User: The target is a conjugal transfer protein from Pseudomonadaceae: MLDLPPSIAYGEIPRQCVVETIQRYQLPPNLLVGVLGQENGRLGTASKNSNGSTDYGPAQVNSSWLTALRPYGVSAKDLQWNACMNLWVSAWIMRRCLNKFNNNAWMAIGCYHTGENPKTDTHVRRMYDYASKIQQKGLRYGPSFQQWLTNPNASNIATK

The starting nanobody, numbered sequentially along its chain: QVQLVEYGGGSVQAGGYLRLSCVASGSTLSIIEMGWYRQAPGKERELVASIMLFGKTKYADSVKGRFTISRDNAKNTVYLQMNSLKPEDTAVYYCAAKTEENKDTNYWGQGTQVTVSS

Structure prediction before any mutation:
Amino acid sequence: MLDLPPSIAYGEIPRQCVVETIQRYQLPPNLLVGVLGQENGRLGTASKNSNGSTDYGPAQVNSSWLTALRPYGVSAKDLQWNACMNLWVSAWIMRRCLNKFNNNAWMAIGCYHTGENPKTDTHVRRMYDYASKIQQKGLRYGPSFQQWLTNPNASNIATK
Amino acid sequence: QVQLVEYGGGSVQAGGYLRLSCVASGSTLSIIEMGWYRQAPGKERELVASIMLFGKTKYADSVKGRFTISRDNAKNTVYLQMNSLKPEDTAVYYCAAKTEENKDTNYWGQGTQVTVSS
Repeated sequence: MLDLPPSIAYGEIPRQCVVETIQRYQLPPNLLVGVLGQENGRLGTASKNSNGSTDYGPAQVNSSWLTALRPYGVSAKDLQWNACMNLWVSAWIMRRCLNKFNNNAWMAIGCYHTGENPKTDTHVRRMYDYASKIQQKGLRYGPSFQQWLTNPNASNIATK
Repeated sequence: QVQLVEYGGGSVQAGGYLRLSCVASGSTLSIIEMGWYRQAPGKERELVASIMLFGKTKYADSVKGRFTISRDNAKNTVYLQMNSLKPEDTAVYYCAAKTEENKDTNYWGQGTQVTVSS
């Protein structure tokens, strides 16, 4: 039995999309699976936040990104119901954060969560706390995720 | 900077098919859209098909249902499957890419000739 985040364990994110995402954005696999595990989202979810924004889908992409995504044709419905597009957007954000922090994965994790440069000790502490949680999820899911990525029985369904 | 190299042009009979590919290299993580334009003799260069950063596609009306754009993100490659080719599809086909830094300006490949004979 593989111990995986629900969006992977229940087959909501196609393996092909995950493989392409890691390769395209040069993401550490444990970072990606750690974020999915920590966000703990499911295909079709829309989780309201106290500031009025909404987090969508497997990676819980925040609605504040919709303005930046509109030129690419990405809607809230896409983030909520299109697993590959949700993953692609989350990975694009992670890569931007990694570039900002010179591939320092732990600082980049914090950037993904807050969406901002840390400007105060409080922001830095929140980024570190989030990064610690991602690391724990990466350690938990990492071995099963590696096994799942190499599974010869993975779906051969062509991506749309 | 981004470099684009096209493959797969050639000559076919009407009703035939061709598949073009375009490989991007350089600063490929900044690419936000890739696609295909064509230019026939005496005409302006026109969009044929494009695929955006997160998978949305656009097609010229003249090719809808006949052409399919796709990509392999791991290889930084886009493809154009051209089916049911007509003499009117005869043109030089150019791969194009837009980047985050220059959203209104394309990088261009050198172009590949597609010729469809009656």

Reply: All structures and binding effects described here come from predictions rather than measurements.

User: Is the L53V, E100Q mutant predicted to bind worse than the starting nanobody?

Reply: Yes, worse. The binder's L53, in CDR2, lies against target Y72 and W92, while its CDR3 residue E100 forms a salt bridge with target R96. Valine has less reach and glutamine has no charge, so either could be responsible. The mutant has no reliable pose in which to check.

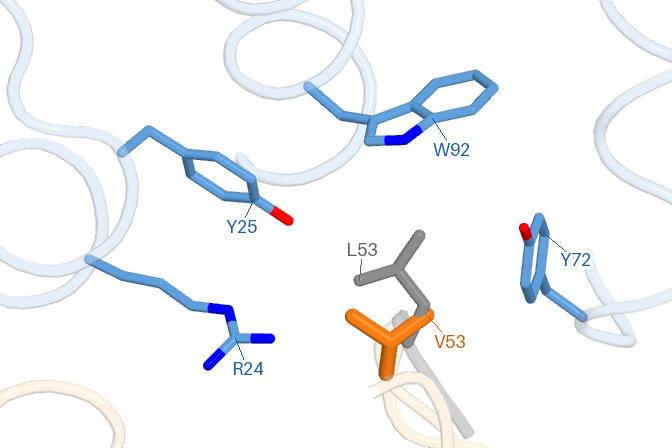
L53V near target Y72 and W92, with the old side chain gray, the new one orange and target residues blue. Dashes in these pictures mark polar contacts in a single prediction; a bond that most other predictions lack is treated as absent in the text.

User: True or false: M52A would outperform the current lead, still the starting design, in predicted binding.

Reply: False, it would underperform. M52, in CDR2, rests on target Y72. Alanine is probably too short to keep that contact, though the mutant's placement is uncertain.

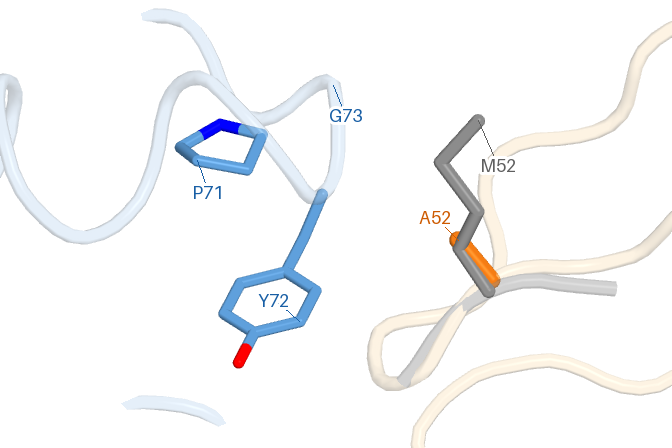
M52A beside target P71, Y72 and G73.

User: Is M52W predicted to be harmful or helpful?

Reply: Very harmful, apparently. No dependable pose emerges. A rigid tryptophan may not fit where the flexible methionine meets target Y72.

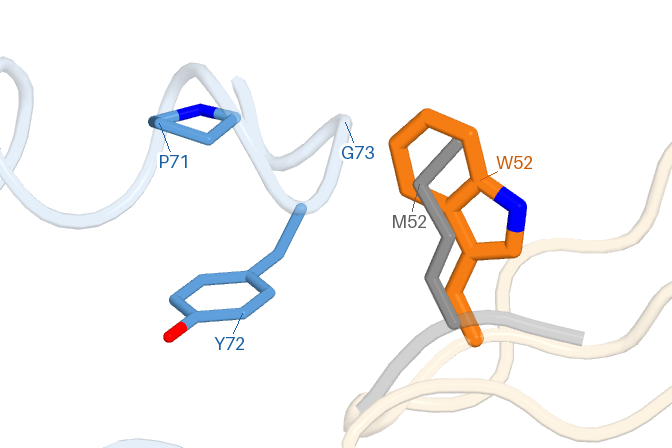
M52W with target P71, Y72 and G73.

User: Is the F54N, E100Y mutant expected to bind worse than the current lead?

Reply: Yes, far worse. The binder's F54, in CDR2, nestles among target L69, Y72, V74, W88, V89 and W92. A small, polar asparagine seems ill suited to that hydrophobic pocket, and tyrosine at 100 gives up the charge that pairs with target R96. With two substitutions and no trustworthy pose, the blame can't be divided.

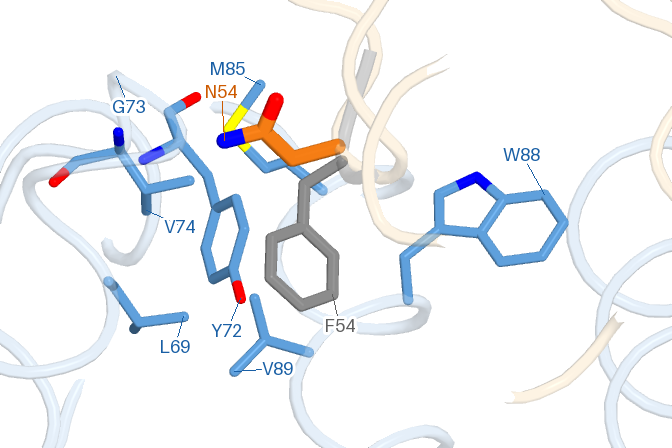
F54N laid onto the earlier design's pose, among target L69, Y72, V74 and W88.

User: True or false: L29V with F54L would beat the current lead in the predictions.

Reply: False, it would fall far behind. L29, in CDR1, touches target R24, and valine shortens it. Leucine at 54 stays hydrophobic but lacks the flat ring that fills the pocket. Either loss could matter, and the new contacts are unresolved.

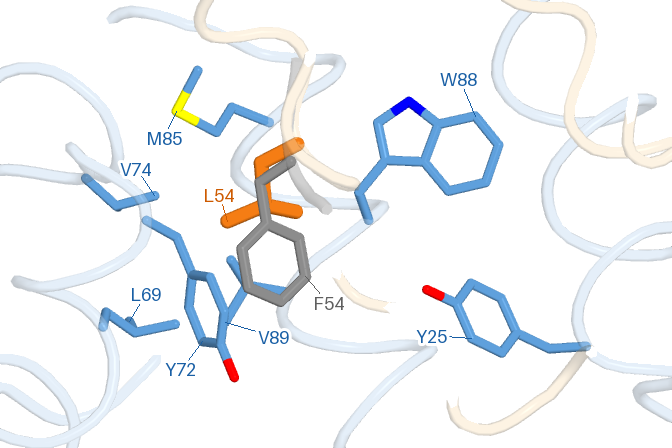
F54L superimposed on the earlier pose, near target Y72, V74, W88 and V89.

User: Does the modelling make K56D harmful or helpful?

Reply: Very harmful, apparently. K56, in CDR2, lies along target G73 and M85 and forms a salt bridge with target D78. Aspartate would replace that attraction with likely repulsion, although there is no reliable pose to show it.

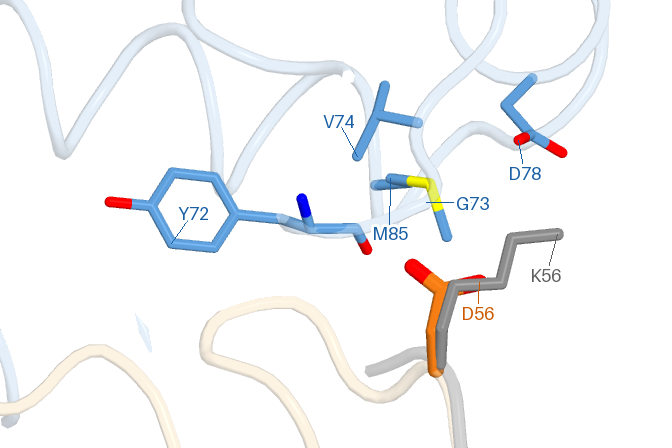
K56D laid onto the earlier pose, with target G73, D78 and M85.

User: Is the T28V, M52I mutant predicted to bind worse than the current lead?

Reply: Yes, worse. T28, in CDR1, hydrogen-bonds to target R24 through the backbone, which valine could also do. Isoleucine puts a branched side chain where M52 meets target Y72. The mutant can't be placed with confidence, so the cause is unclear.

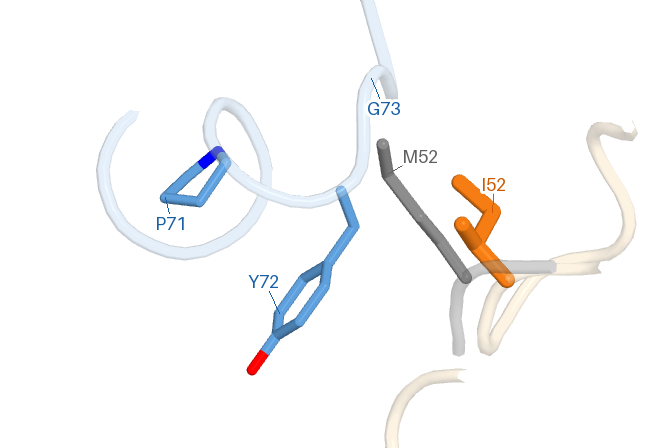
M52I next to target P71, Y72 and G73.

User: True or false: L53W is expected to outperform the current lead.

Reply: False, it would underperform badly. Leucine already fits against target Y72 and W92, and a broad double ring may crowd them. That is an inference, since no convincing pose results.

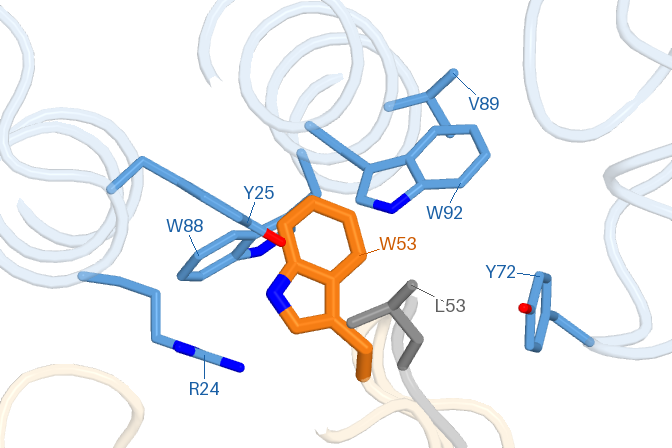
L53W overlaid on the earlier pose, near target Y72, W88 and W92.

User: Is E100Y on its own predicted to be harmful or helpful?

Reply: Very harmful, apparently, and the pose is again uncertain. Losing the salt bridge to target R96 may contribute, as may tyrosine's bulk. This substitution alone could account for the F54N, E100Y result, so that pair says little about F54.

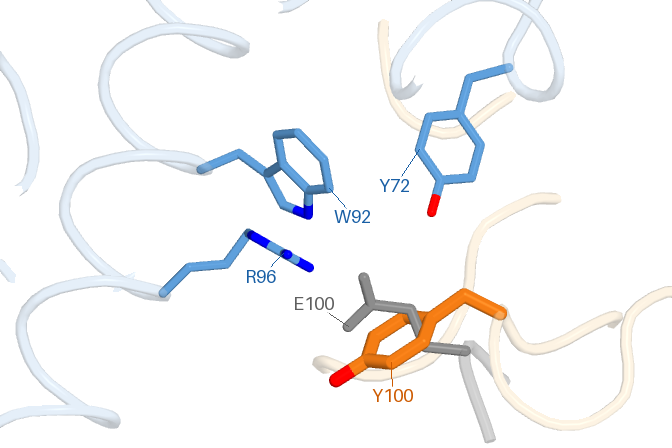
E100Y with target Y72, W92 and R96.

User: Is the I32F, L53I mutant worse in predicted binding than the current lead?

Reply: No, they're comparable. Phenylalanine at 32, in CDR1, touches target Y72 as isoleucine does. I53 keeps the contact with Y72 but loses W92. Meanwhile the binder's F54 picks up target M85, and its framework residue N76 hydrogen-bonds to target R24. Gains and losses may cancel, and the starting design remains the lead.

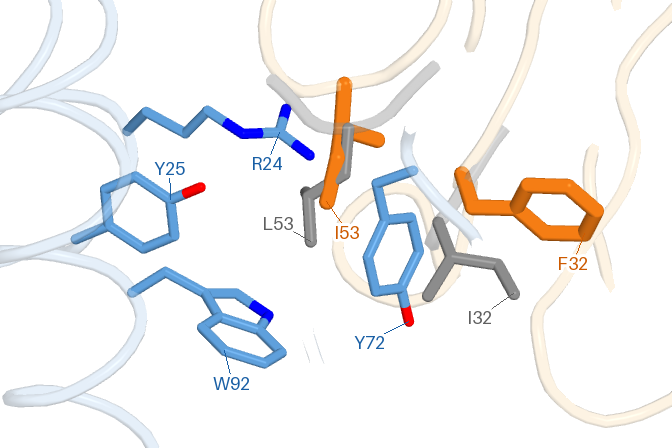
L53I and I32F, with target R24, Y25, Y72 and W92.

User: True or false: F54Y with K56I would be predicted to bind better than the current lead.

Reply: False, it would do far worse. Tyrosine brings a hydroxyl into the hydrophobic pocket that F54 occupies, and isoleucine can't form a salt bridge with target D78. Both are plausible costs, but no dependable pose confirms either.

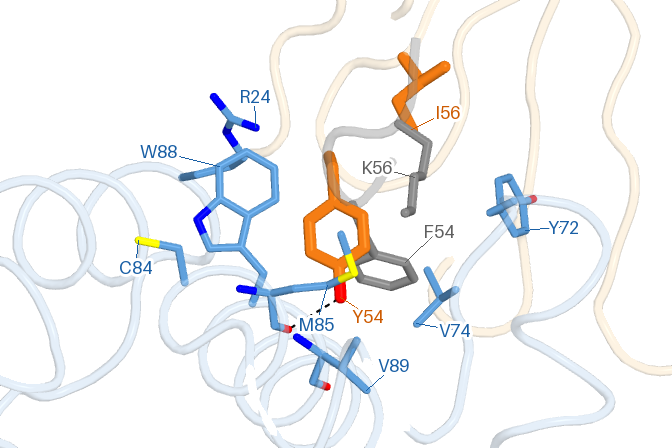
F54Y and K56I near target Y72, V74, M85 and W88.

User: Is F54L with K56R expected to be harmful or helpful?

Reply: Very harmful, apparently, with no settled pose. Arginine keeps the positive charge that pairs with target D78, and both F54L mutants fare badly, so suspicion falls on the missing ring. Still, F54L never appears alone, and arginine's shape could matter too.

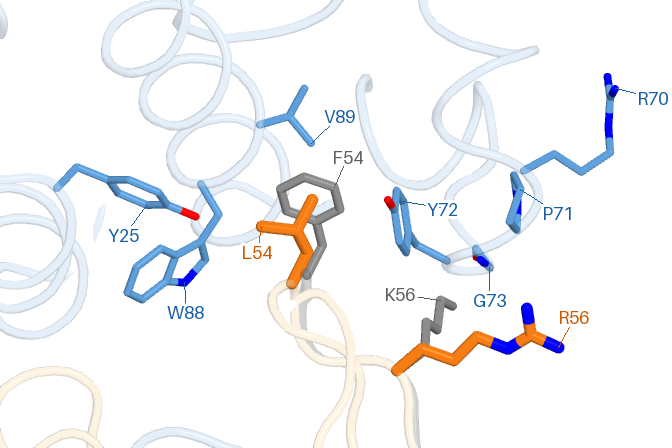
F54L and K56R laid onto the earlier pose, near target Y72, G73, W88 and V89.

User: Is the L53R mutant predicted to bind worse than the current lead?

Reply: No, it's better, and it becomes the current lead. Arginine keeps leucine's contacts with target Y72 and W92 and adds a hydrogen bond to Y72. Its long, flexible chain seems to supply the packing without tryptophan's width, while offering a polar tip. The binder's N76 also bonds to target R24, though that happens in the tied I32F, L53I mutant as well.

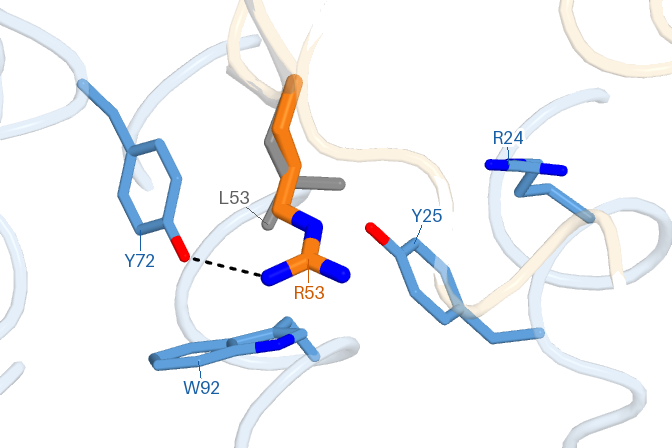
L53R with target R24, Y25, Y72 and W92.

User: True or false: adding T28V and M34E would improve on the current lead's predicted binding.

Reply: True, by a wide margin, and both join L53R in the new lead. V28 keeps the backbone hydrogen bond to target R24. M34, in CDR1, has no steady target contact, and E34 only grazes R24. A negative charge near that arginine might help, but the contacts don't explain so large a gain, and neither substitution can be credited separately.

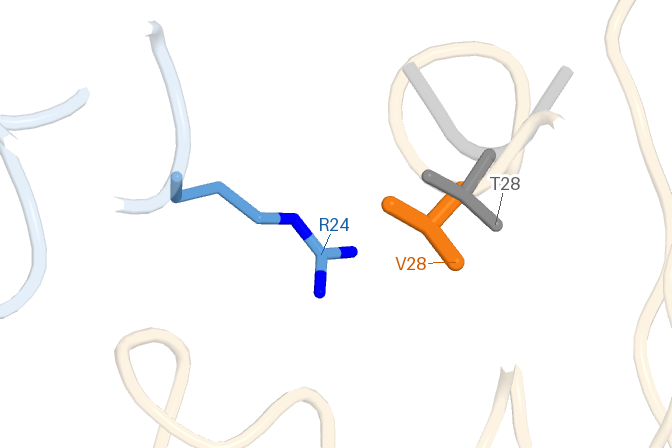
T28V beside target R24.

User: Is L29Y with M52I harmful or helpful in the predictions?

Reply: Neither, apparently, so the lead stays. The binder's L29 now touches target R24 and Y25, whereas tyrosine leaves R24 and spans Y25, Q26 and R95. I52 still rests on target Y72. Elsewhere, the binder's E34 gains a salt bridge with R24 and its F54 reaches M85. In exchange, its K56 loses target D78 and M85, and its framework A74 loses target Q23.

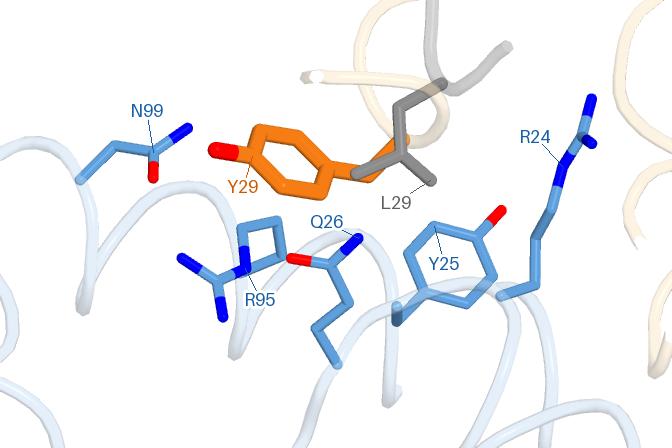
L29Y among target R24, Y25, Q26 and R95.

User: Is L29Y alone expected to bind worse than the current lead?

Reply: No, they're comparable, and the lead is unchanged. Y29 again lies against target Y25, Q26 and R95. The binder's E34 and E100 form salt bridges with target R24 and R96 respectively, and its F54 reaches M85, but its K56 loses target G73, D78 and M85. Tyrosine seems to trade contacts on one side of the site for those on the other. The tie with or without M52I also suggests that isoleucine is tolerated at 52 in this background.

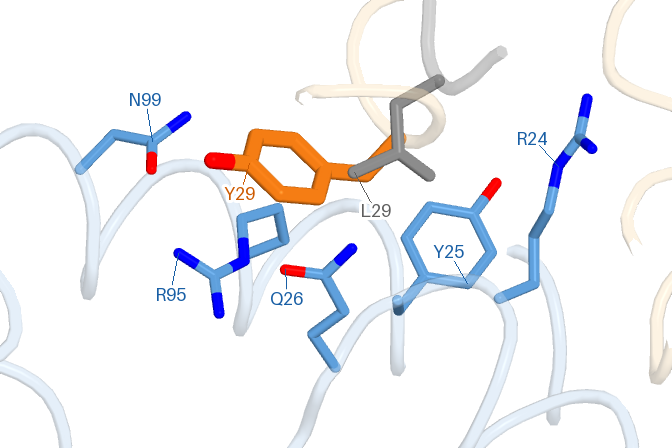
L29Y as a single substitution, with target R24, Y25, Q26 and R95.

User: True or false: M52E would outperform the current lead in predicted binding.

Reply: False, it would underperform by a lot. Glutamate still touches target Y72, so a lost contact isn't the explanation. Holding a charge against that aromatic ring may cost favorable interactions with water, a price methionine doesn't pay.

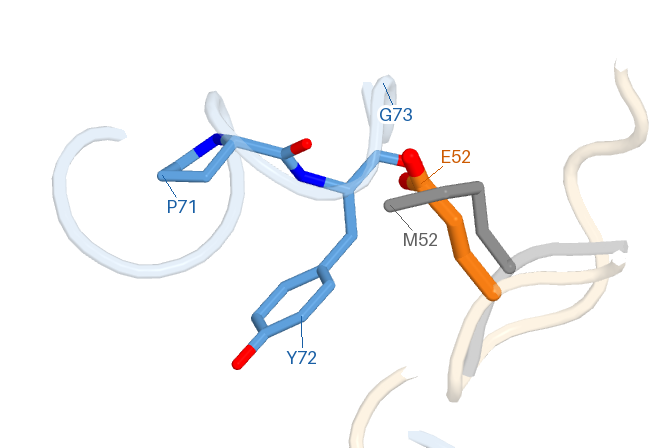
M52E against target P71, Y72 and G73.

User: Which design comes out best, and what does this target want from a binder?

Reply: The best design carries T28V, M34E and L53R: QVQLVEYGGGSVQAGGYLRLSCVASGSVLSIIEEGWYRQAPGKERELVASIMRFGKTKYADSVKGRFTISRDNAKNTVYLQMNSLKPEDTAVYYCAAKTEENKDTNYWGQGTQVTVSS

It is predicted to bind far better than the start, with moderate confidence in the modelled interface.

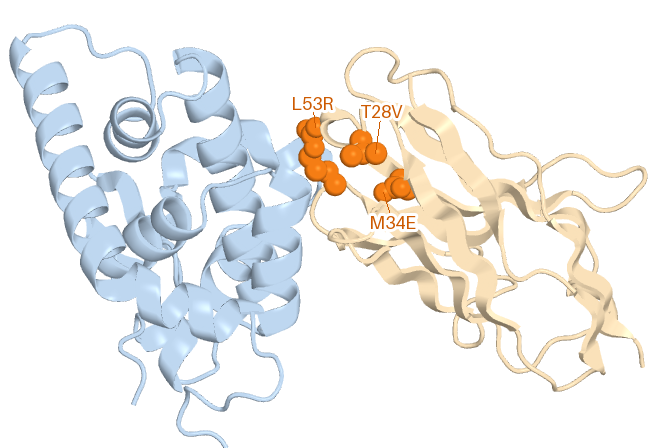
The final complex, with the target pale blue, the binder pale orange and the side chains that differ from the start as orange spheres.

The predictions favor an interface built around CDR2. The binder's F54 fills the hydrophobic pocket lined by target L69, Y72, V74, W88, V89 and W92, and every mutant replacing it fares far worse, though each carries a second substitution. Position 53 does best with arginine, which packs against target Y72 and W92 and hydrogen-bonds to Y72. Position 52 suits a medium-sized hydrophobic side chain, and position 56 suits lysine facing target D78.

In CDR1, I32 adds to the packing on target Y72, L29 covers target R24 and Y25, and V28 and E34 are favored as a pair. Larger aromatics at 29 or 32 bring no net gain in the mutants tried. Framework residues N73, A74 and N76 complete the contact along target E20, Q23 and R24.

The predictions argue against tryptophan at 52 or 53, alanine at 52, and the acidic substitutions M52E and K56D. They also disfavor tyrosine at 100, although E100's salt bridge is not a steady feature of the final interface.